# Designing a nanobody against ribosomal protein uL18

An arginine projects from a helix of the bacterial large ribosomal subunit protein uL18, the only helical residue in a site otherwise made of strands and loops. Our binder for this site is a nanobody of 121 residues. Every structure and binding outcome here is a computed prediction, with no affinity measurement behind it.

Target sequence: MNTKNLLNKKRISRKKRTRAKISGSSERPRLSIFRSTRFLYAQLIDDTRHKTLASATTRSLNVEEKKKKKTEQAKILGVVIAKKAVELGIKKIIIDRGSYRYHGRVKALTEGVRSEGLSI

Starting nanobody: QVQLQESGGGLVQPGGSLRLSCAASGFTDYAFDESWVRQAPGKGLEVVSDIDRDDGRPYYADSVRGRFTISRDNAKNTLYLQMNSLKPEDTAVYYCAKVVLDEDGLFHYYRGPGTQVTVSS

Modelled complex:
Amino acid sequence: MNTKNLLNKKRISRKKRTRAKISGSSERPRLSIFRSTRFLYAQLIDDTRHKTLASATTRSLNVEEKKKKKTEQAKILGVVIAKKAVELGIKKIIIDRGSYRYHGRVKALTEGVRSEGLSI
Amino acid sequence: QVQLQESGGGLVQPGGSLRLSCAASGFTDYAFDESWVRQAPGKGLEVVSDIDRDDGRPYYADSVRGRFTISRDNAKNTLYLQMNSLKPEDTAVYYCAKVVLDEDGLFHYYRGPGTQVTVSS
Repeated sequence: MNTKNLLNKKRISRKKRTRAKISGSSERPRLSIFRSTRFLYAQLIDDTRHKTLASATTRSLNVEEKKKKKTEQAKILGVVIAKKAVELGIKKIIIDRGSYRYHGRVKALTEGVRSEGLSI
Repeated sequence: QVQLQESGGGLVQPGGSLRLSCAASGFTDYAFDESWVRQAPGKGLEVVSDIDRDDGRPYYADSVRGRFTISRDNAKNTLYLQMNSLKPEDTAVYYCAKVVLDEDGLFHYYRGPGTQVTVSS
């Protein structure tokens, strides 16, 4: 193997590792999060099949739940999406925070997911 | 399927104005939220404004309230963001986004490739 081929293999290997960290599967789907001004949206995605397995949103919460603070609503959403995951036989997920910091509503959602026994 | 394309970005001086457009194609009648989201250099995503299809009301982040106006032309299926009194802090890539409910009750989030807005003296 010549020097060029060795260097090329190293570059390809690094790219594969980085991309694998954010790719979901049917066994460990990607939890994708989007925030609007009023609502939080969550999806469980199987990237190998390009398919959304489950979704939930704080838009669908009942009147009493919507009166709660946004962080409380986010925690409830984490519980809701985790229960859907359990119903599908999912035990592990990957949280895809995108460019969101692990704070506030994203943290609360994650806490809700863990409270239902899912491994992150 | 749903395709989103932003336009209208560019370079503008502080105090200037720009109007962003987002053309949507392939949409269904189940769209619930349409929004503008931005990412400044080295910063996280910030939702700038959205319009709720259920009540038709516009909503704004505090950082842009009074300066930006979101609107929609249903006939052209186009979302707009009128940006006035622009500041250097408004420099970002601006994305339009759409949340669509499919027939199975699943929400799908779509975001366009974005348009660059640069506010520089």

Numbering runs sequentially along each chain, without an antibody scheme, making that arginine the target's Arg59. Each design is built from, and compared with, the best design so far.

## The target's strands and neighbouring loop

In CDR3, what does F107N do?

Prediction: The design binds much more weakly in the model. The binder's Phe107 rests against target Tyr41, Ser55 and Thr57, while its backbone hydrogen-bonds to Gln43 and Ser55. With asparagine, no reliable binding arrangement emerges. A small polar amide probably cannot replace the ring's nonpolar surface, and Phe107 stays.

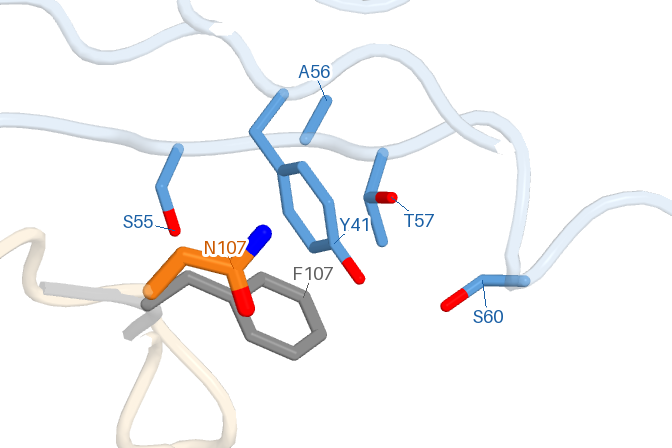
F107N laid onto the earlier pose, with the old side chain gray, the new one orange, and target Tyr41, Ser55, Ala56, Thr57 and Ser60 blue. In every panel, a dashed line is a polar contact in that particular model; a bond that most other predictions lack is treated as absent in the text.

How does Y59V, in CDR2, fare?

Prediction: It comes out about level and is not kept. The binder's Tyr59 touches target Thr37 and Arg38 and hydrogen-bonds to the latter. Valine touches both but loses the bond. Target Arg38 gains a salt bridge with binder Asp50 and a hydrogen bond to the backbone of binder Arg57, which may compensate.

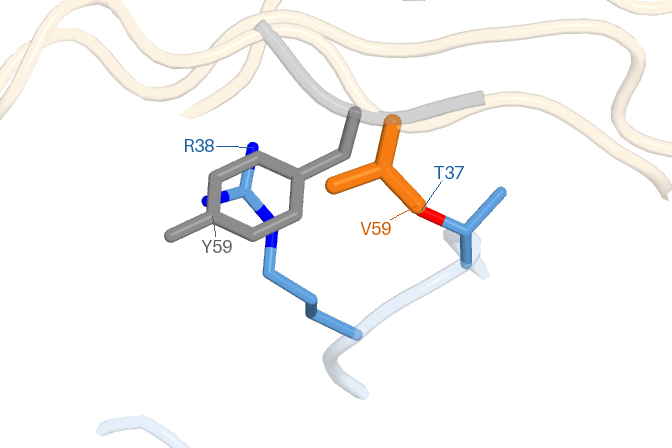
Y59V beside target Thr37 and Arg38.

What happens with F107Y?

Prediction: This design falls far behind, so Phe107 stays. Tyrosine adds only a hydroxyl to the ring lying against target Tyr41, Ser55 and Thr57, yet the complex can no longer be modelled with confidence. The extra length or polarity may be unwelcome, though no dependable contacts show why.

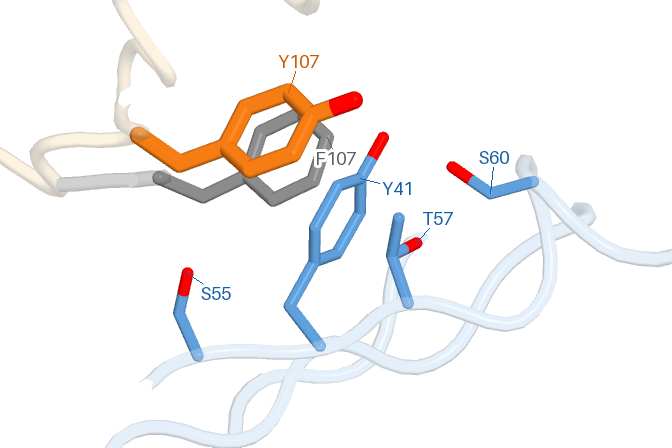
F107Y laid onto the earlier pose, near target Tyr41, Ser55, Thr57 and Ser60.

## Around the target's Ser36 and arginines

In CDR1, what follows from S35M?

Prediction: Tighter binding is expected, and Met35 is carried forward. The binder's Ser35 only grazes target Phe34, whereas methionine settles against target Ser36. Binder Val47 also gains contact with target Arg35. The longer, flexible side chain plausibly fills space that serine leaves empty.

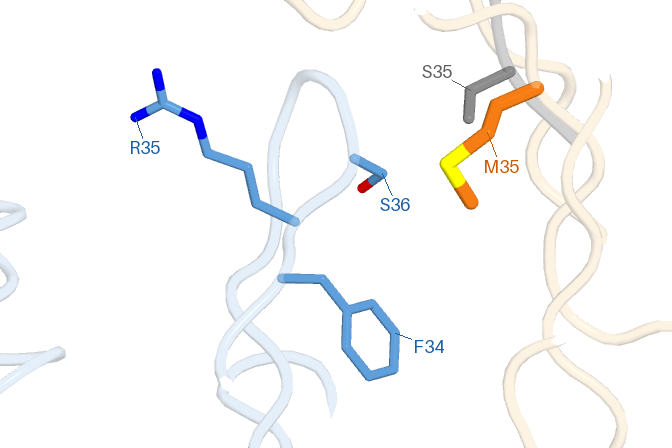
S35M with target Phe34, Arg35 and Ser36.

Where does F32L+D54E+L101E leave the design?

Prediction: It comes out ahead, and all three substitutions are kept. In the binder, Phe32 leans on target Arg59, while its replacement, Leu32, hydrogen-bonds to that arginine through the backbone. Glu54 preserves aspartate's salt bridge to Arg59 and, being longer, also lies against it. Neither leucine nor glutamate at binder position 101 makes lasting contact. A better fit around Arg59 is plausible, but no single substitution can take the credit.

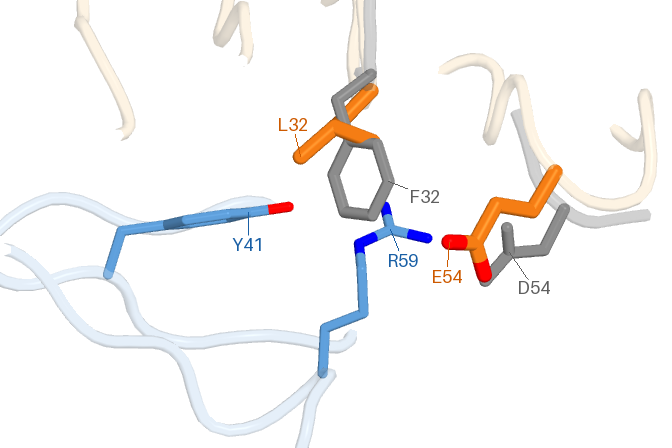
F32L and D54E near target Tyr41 and Arg59.

What is the effect of D33Y+D52Y+F107Y?

Prediction: Modelled binding is much weaker, and the set is dropped. The binder's Asp33 forms a salt bridge with target Arg59, and its Asp52 with Arg38 and Arg59. The tyrosines offer hydrogen bonds instead, Tyr33 to Arg38 and Tyr52 to Arg59, but no charge. Binder Glu54 and Asp55 lose their salt bridges too, and Leu32 its backbone bond. Binder Tyr107 retains the backbone bonds to target Gln43 and Ser55 here. Lost charge pairing is a likely cause, although F107Y alone also fares badly.

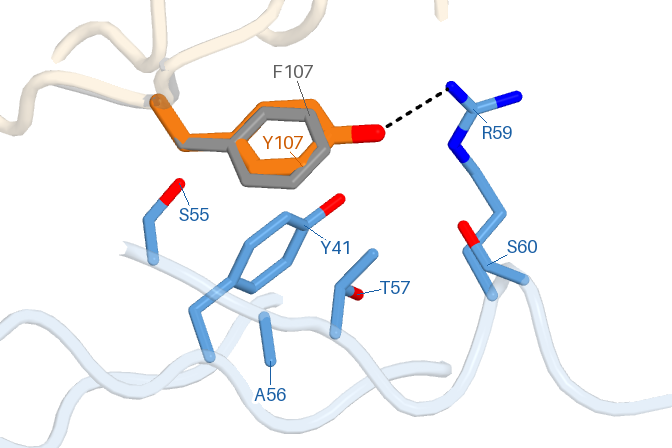
F107Y among target Tyr41, Ser55, Ala56, Thr57, Arg59 and Ser60.

## The target's Ala54 strand and Thr37 loop

Back in CDR3, how does L106Q compare?

Prediction: It comes out behind, so Leu106 remains. This binder leucine sits against target Ala54. Glutamine touches Ala54 and Thr52 and adds hydrogen bonds to target Ser55. Those bonds may not repay the cost of taking an amide out of water, a reminder that extra contacts need not help.

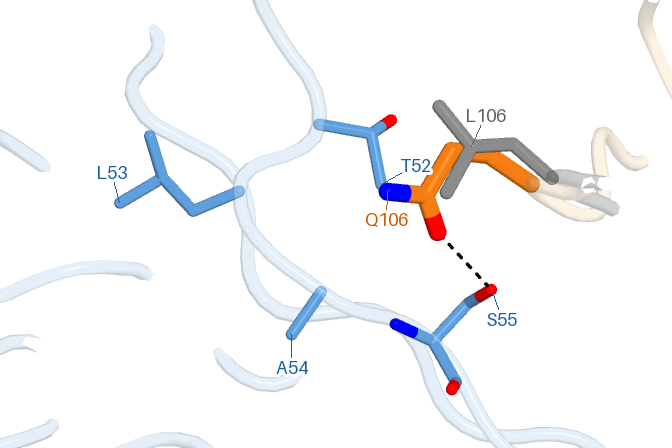
L106Q, with the old binder laid onto the new pose, beside target Thr52, Leu53, Ala54 and Ser55.

What does D50L do in CDR2?

Prediction: The design is expected to bind far more weakly and is set aside. Binder Asp50 nestles against target Ser36 and Thr37, hydrogen-bonding to both the backbone and side chain of Thr37. The leucine variant cannot be placed reliably. Leucine has a similar branched shape, but its side chain cannot accept hydrogen bonds, which suggests that these bonds anchor the loop.

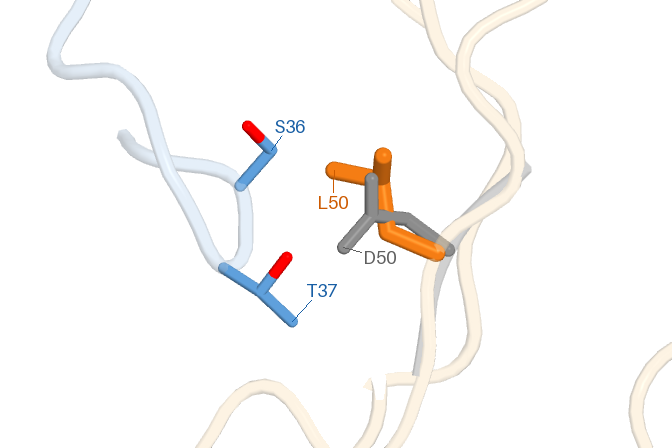
D50L laid onto the earlier pose, next to target Ser36 and Thr37.

And what of L32W+D50Y+H108Q?

Prediction: It lands far behind, and none of it is kept. Beforehand, binder Leu32 bonds through its backbone to target Arg59, binder Asp50 holds target Thr37, and binder His108 just brushes target Gln43 and Thr52. Afterwards there is no trustworthy structure of the complex. Losing Asp50 could be enough, given D50L, but the other substitutions may contribute.

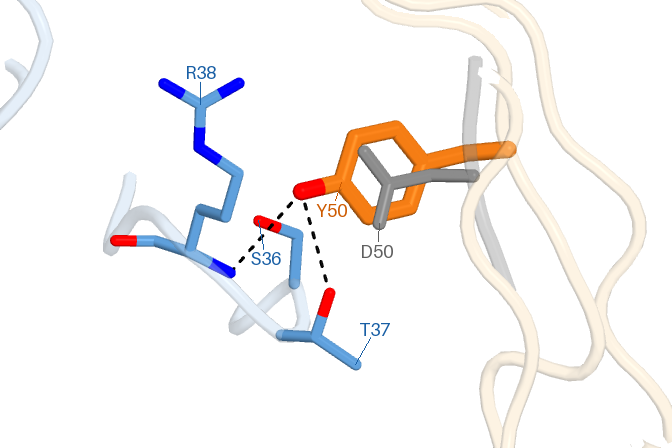
D50Y with target Ser36, Thr37 and Arg38.

## CDR1 and the target surface from Phe34 to Arg59

In CDR1, how does Y30R turn out?

Prediction: The design binds more tightly in the model, and Arg30 is carried forward. Neither tyrosine nor arginine at this binder position stays in touch with the target, so the contacts do not explain the gain.

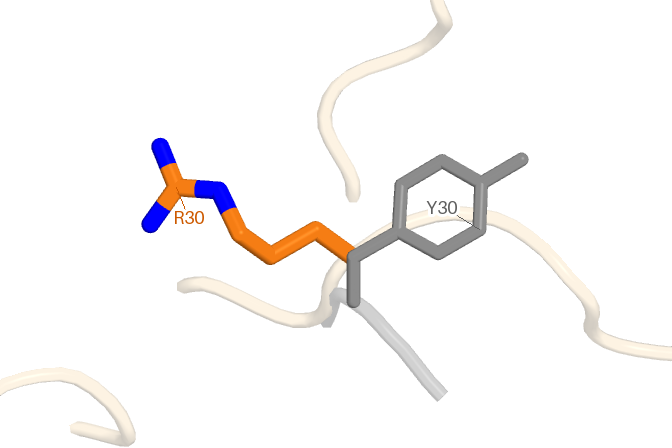
Y30R, with no target residue close enough to be drawn.

What comes of V99L, in CDR3?

Prediction: Weaker binding is expected, so Val99 stays. The binder's valine lies against the rings of target Phe34 and Tyr41. Leucine keeps only Tyr41, and binder Asp33 no longer rests on target Ser36. Both side chains are nonpolar, so the difference is probably shape, with compact valine fitting the rings better.

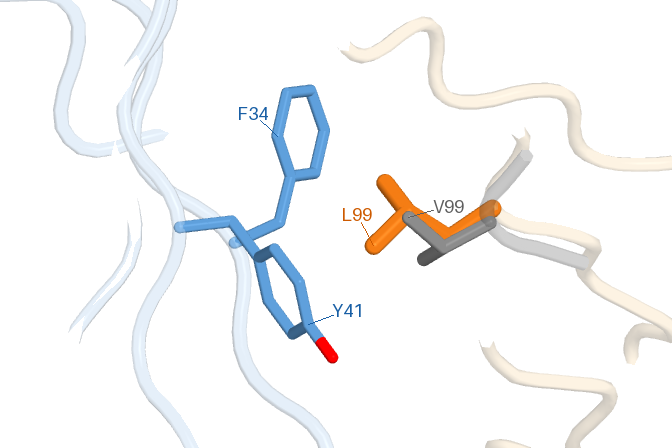
V99L beside target Phe34 and Tyr41.

How does the design respond to D33I?

Prediction: It comes out behind, and Asp33 is retained. This binder aspartate touches target Ser36, hydrogen-bonds to Tyr41 and pairs with the charge of Arg59. Isoleucine merely skims those residues, and binder Leu32 loses its backbone bond to Arg59. The spot appears to suit a small acid that can serve both a hydroxyl and a positive charge.

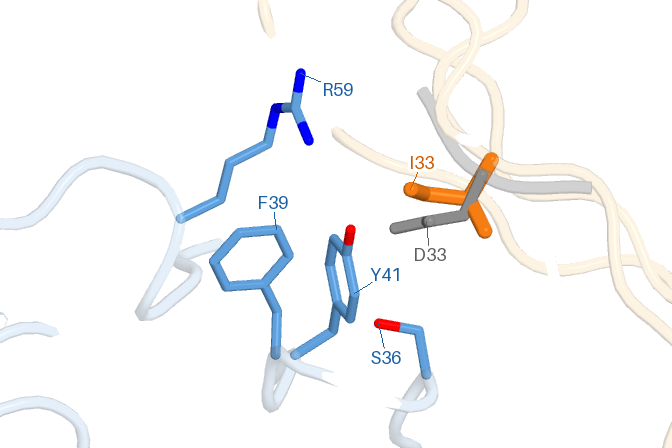
D33I among target Ser36, Phe39, Tyr41 and Arg59.

What if E54D restores the starting residue at that position?

Prediction: Computed binding is essentially unchanged, and Glu54 stays. Either acid forms the salt bridge with target Arg59. Aspartate gives up the additional packing against it, and binder Tyr59 loses its contact with target Thr37, at no evident cost. This suggests that D54E alone does not account for the gain from F32L+D54E+L101E.

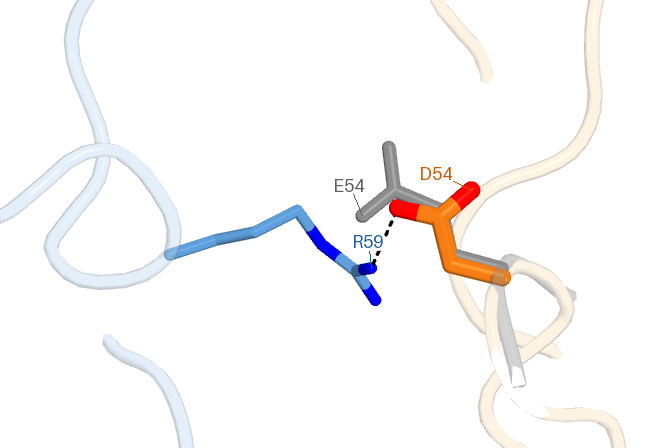
E54D next to target Arg59.

## CDR3 and the target's arginine pair

In CDR3, what does Y109F change?

Prediction: The two designs come out roughly even, so Tyr109 is left in place. Either binder ring rests on target Phe34, which suggests that the hydroxyl adds little here.

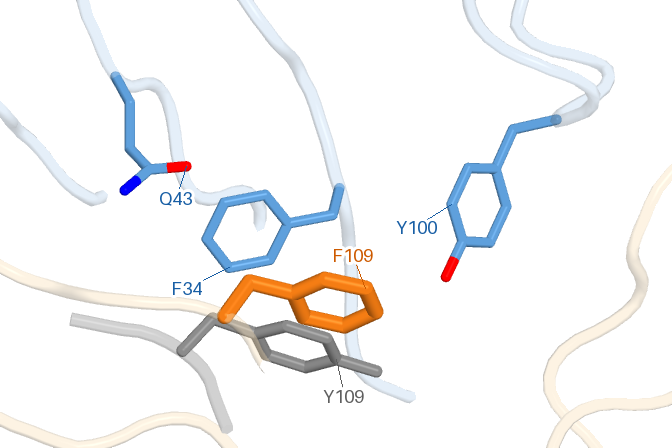
Y109F with target Phe34, Gln43 and Tyr100.

How does F107I fare?

Prediction: It comes out ahead, and Ile107 joins the best design so far. At this stage binder Phe107 contacts target Ser55, Ala56 and Thr57. Isoleucine trades Ala56 for Tyr41 and preserves the backbone hydrogen bonds to target Gln43 and Ser55. Taken with the asparagine and tyrosine results, this suggests that the position favors a fully nonpolar side chain, which need not be aromatic.

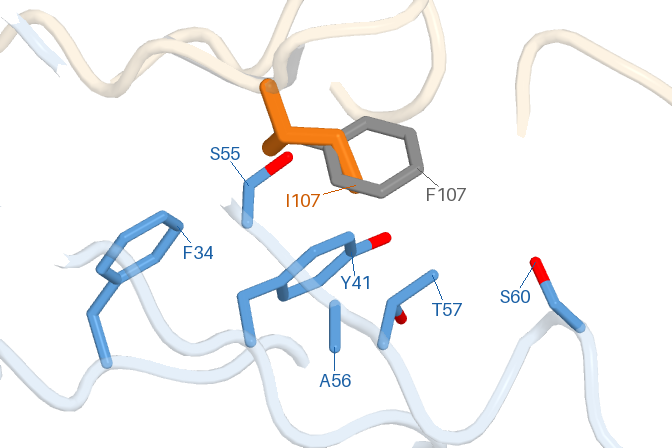
F107I among target Phe34, Tyr41, Ser55, Ala56, Thr57 and Ser60.

What results from L32K+D52W+Y59Q?

Prediction: The design is expected to bind more weakly and is not kept. Binder Lys32 loses leucine's hold on target Arg59. Binder Trp52 lies against target Arg38, Phe39 and Arg59 but lacks aspartate's salt bridges, and binder Gln59 touches target Thr37 and Arg38 without tyrosine's hydrogen bond. Elsewhere in the binder, Asp33 loses its salt bridge and Glu54 its packing on Arg59. New links from binder Glu101 to target Arg59 and from binder Arg57 to target Arg38 apparently fall short. Disrupted charge pairing is again plausible, though the substitutions cannot be separated.

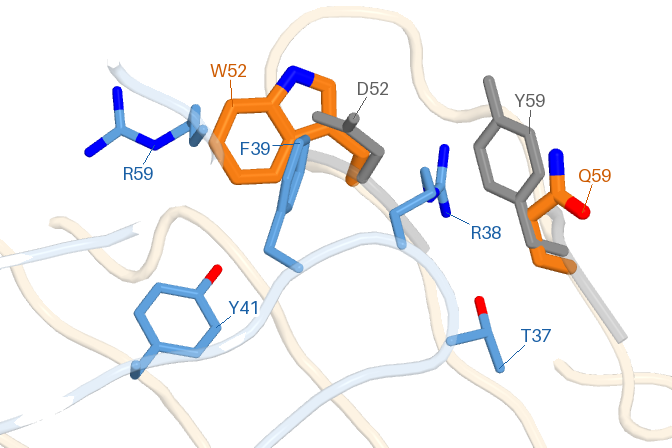
D52W and Y59Q near target Thr37, Arg38, Phe39, Tyr41 and Arg59.

## The whole interface

The best design overall carries Y30R+F32L+S35M+D54E+L101E+F107I. It is predicted to bind much more tightly than the starting nanobody, with a confidently modelled interface.

Final nanobody: QVQLQESGGGLVQPGGSLRLSCAASGFTDRALDEMWVRQAPGKGLEVVSDIDREDGRPYYADSVRGRFTISRDNAKNTLYLQMNSLKPEDTAVYYCAKVVEDEDGLIHYYRGPGTQVTVSS

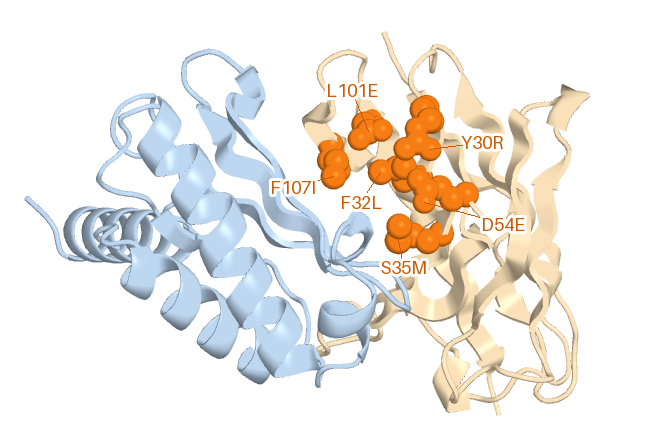
The whole final complex, with the target pale blue, the binder pale orange and the side chains that differ from the start as orange spheres.

What does uL18 want from a binder? The predictions favor acids facing the target's Arg38 and Arg59, supplied by binder Asp33, Asp52, Asp55 and either acid at position 54. They also favor binder Asp50 for hydrogen bonding to target Thr37.

Beside this polar patch, they favor well-fitted nonpolar side chains: binder Met35 on target Ser36, compact Val99 on target Phe34 and Tyr41, Leu106 on target Ala54, and Ile107, with its backbone bonded to target Gln43 and Ser55. Binder Leu45 and Val47 add framework contacts but are never varied. Binder position 59 tolerates valine and 109 phenylalanine, while Arg30 is favored for reasons the contacts do not reveal.

The changes to avoid, by these predictions, are trading the binder's interface aspartates for hydrophobic or aromatic residues, enlarging Val99 to leucine, and putting polar groups at positions 106 or 107, even when they offer new hydrogen bonds.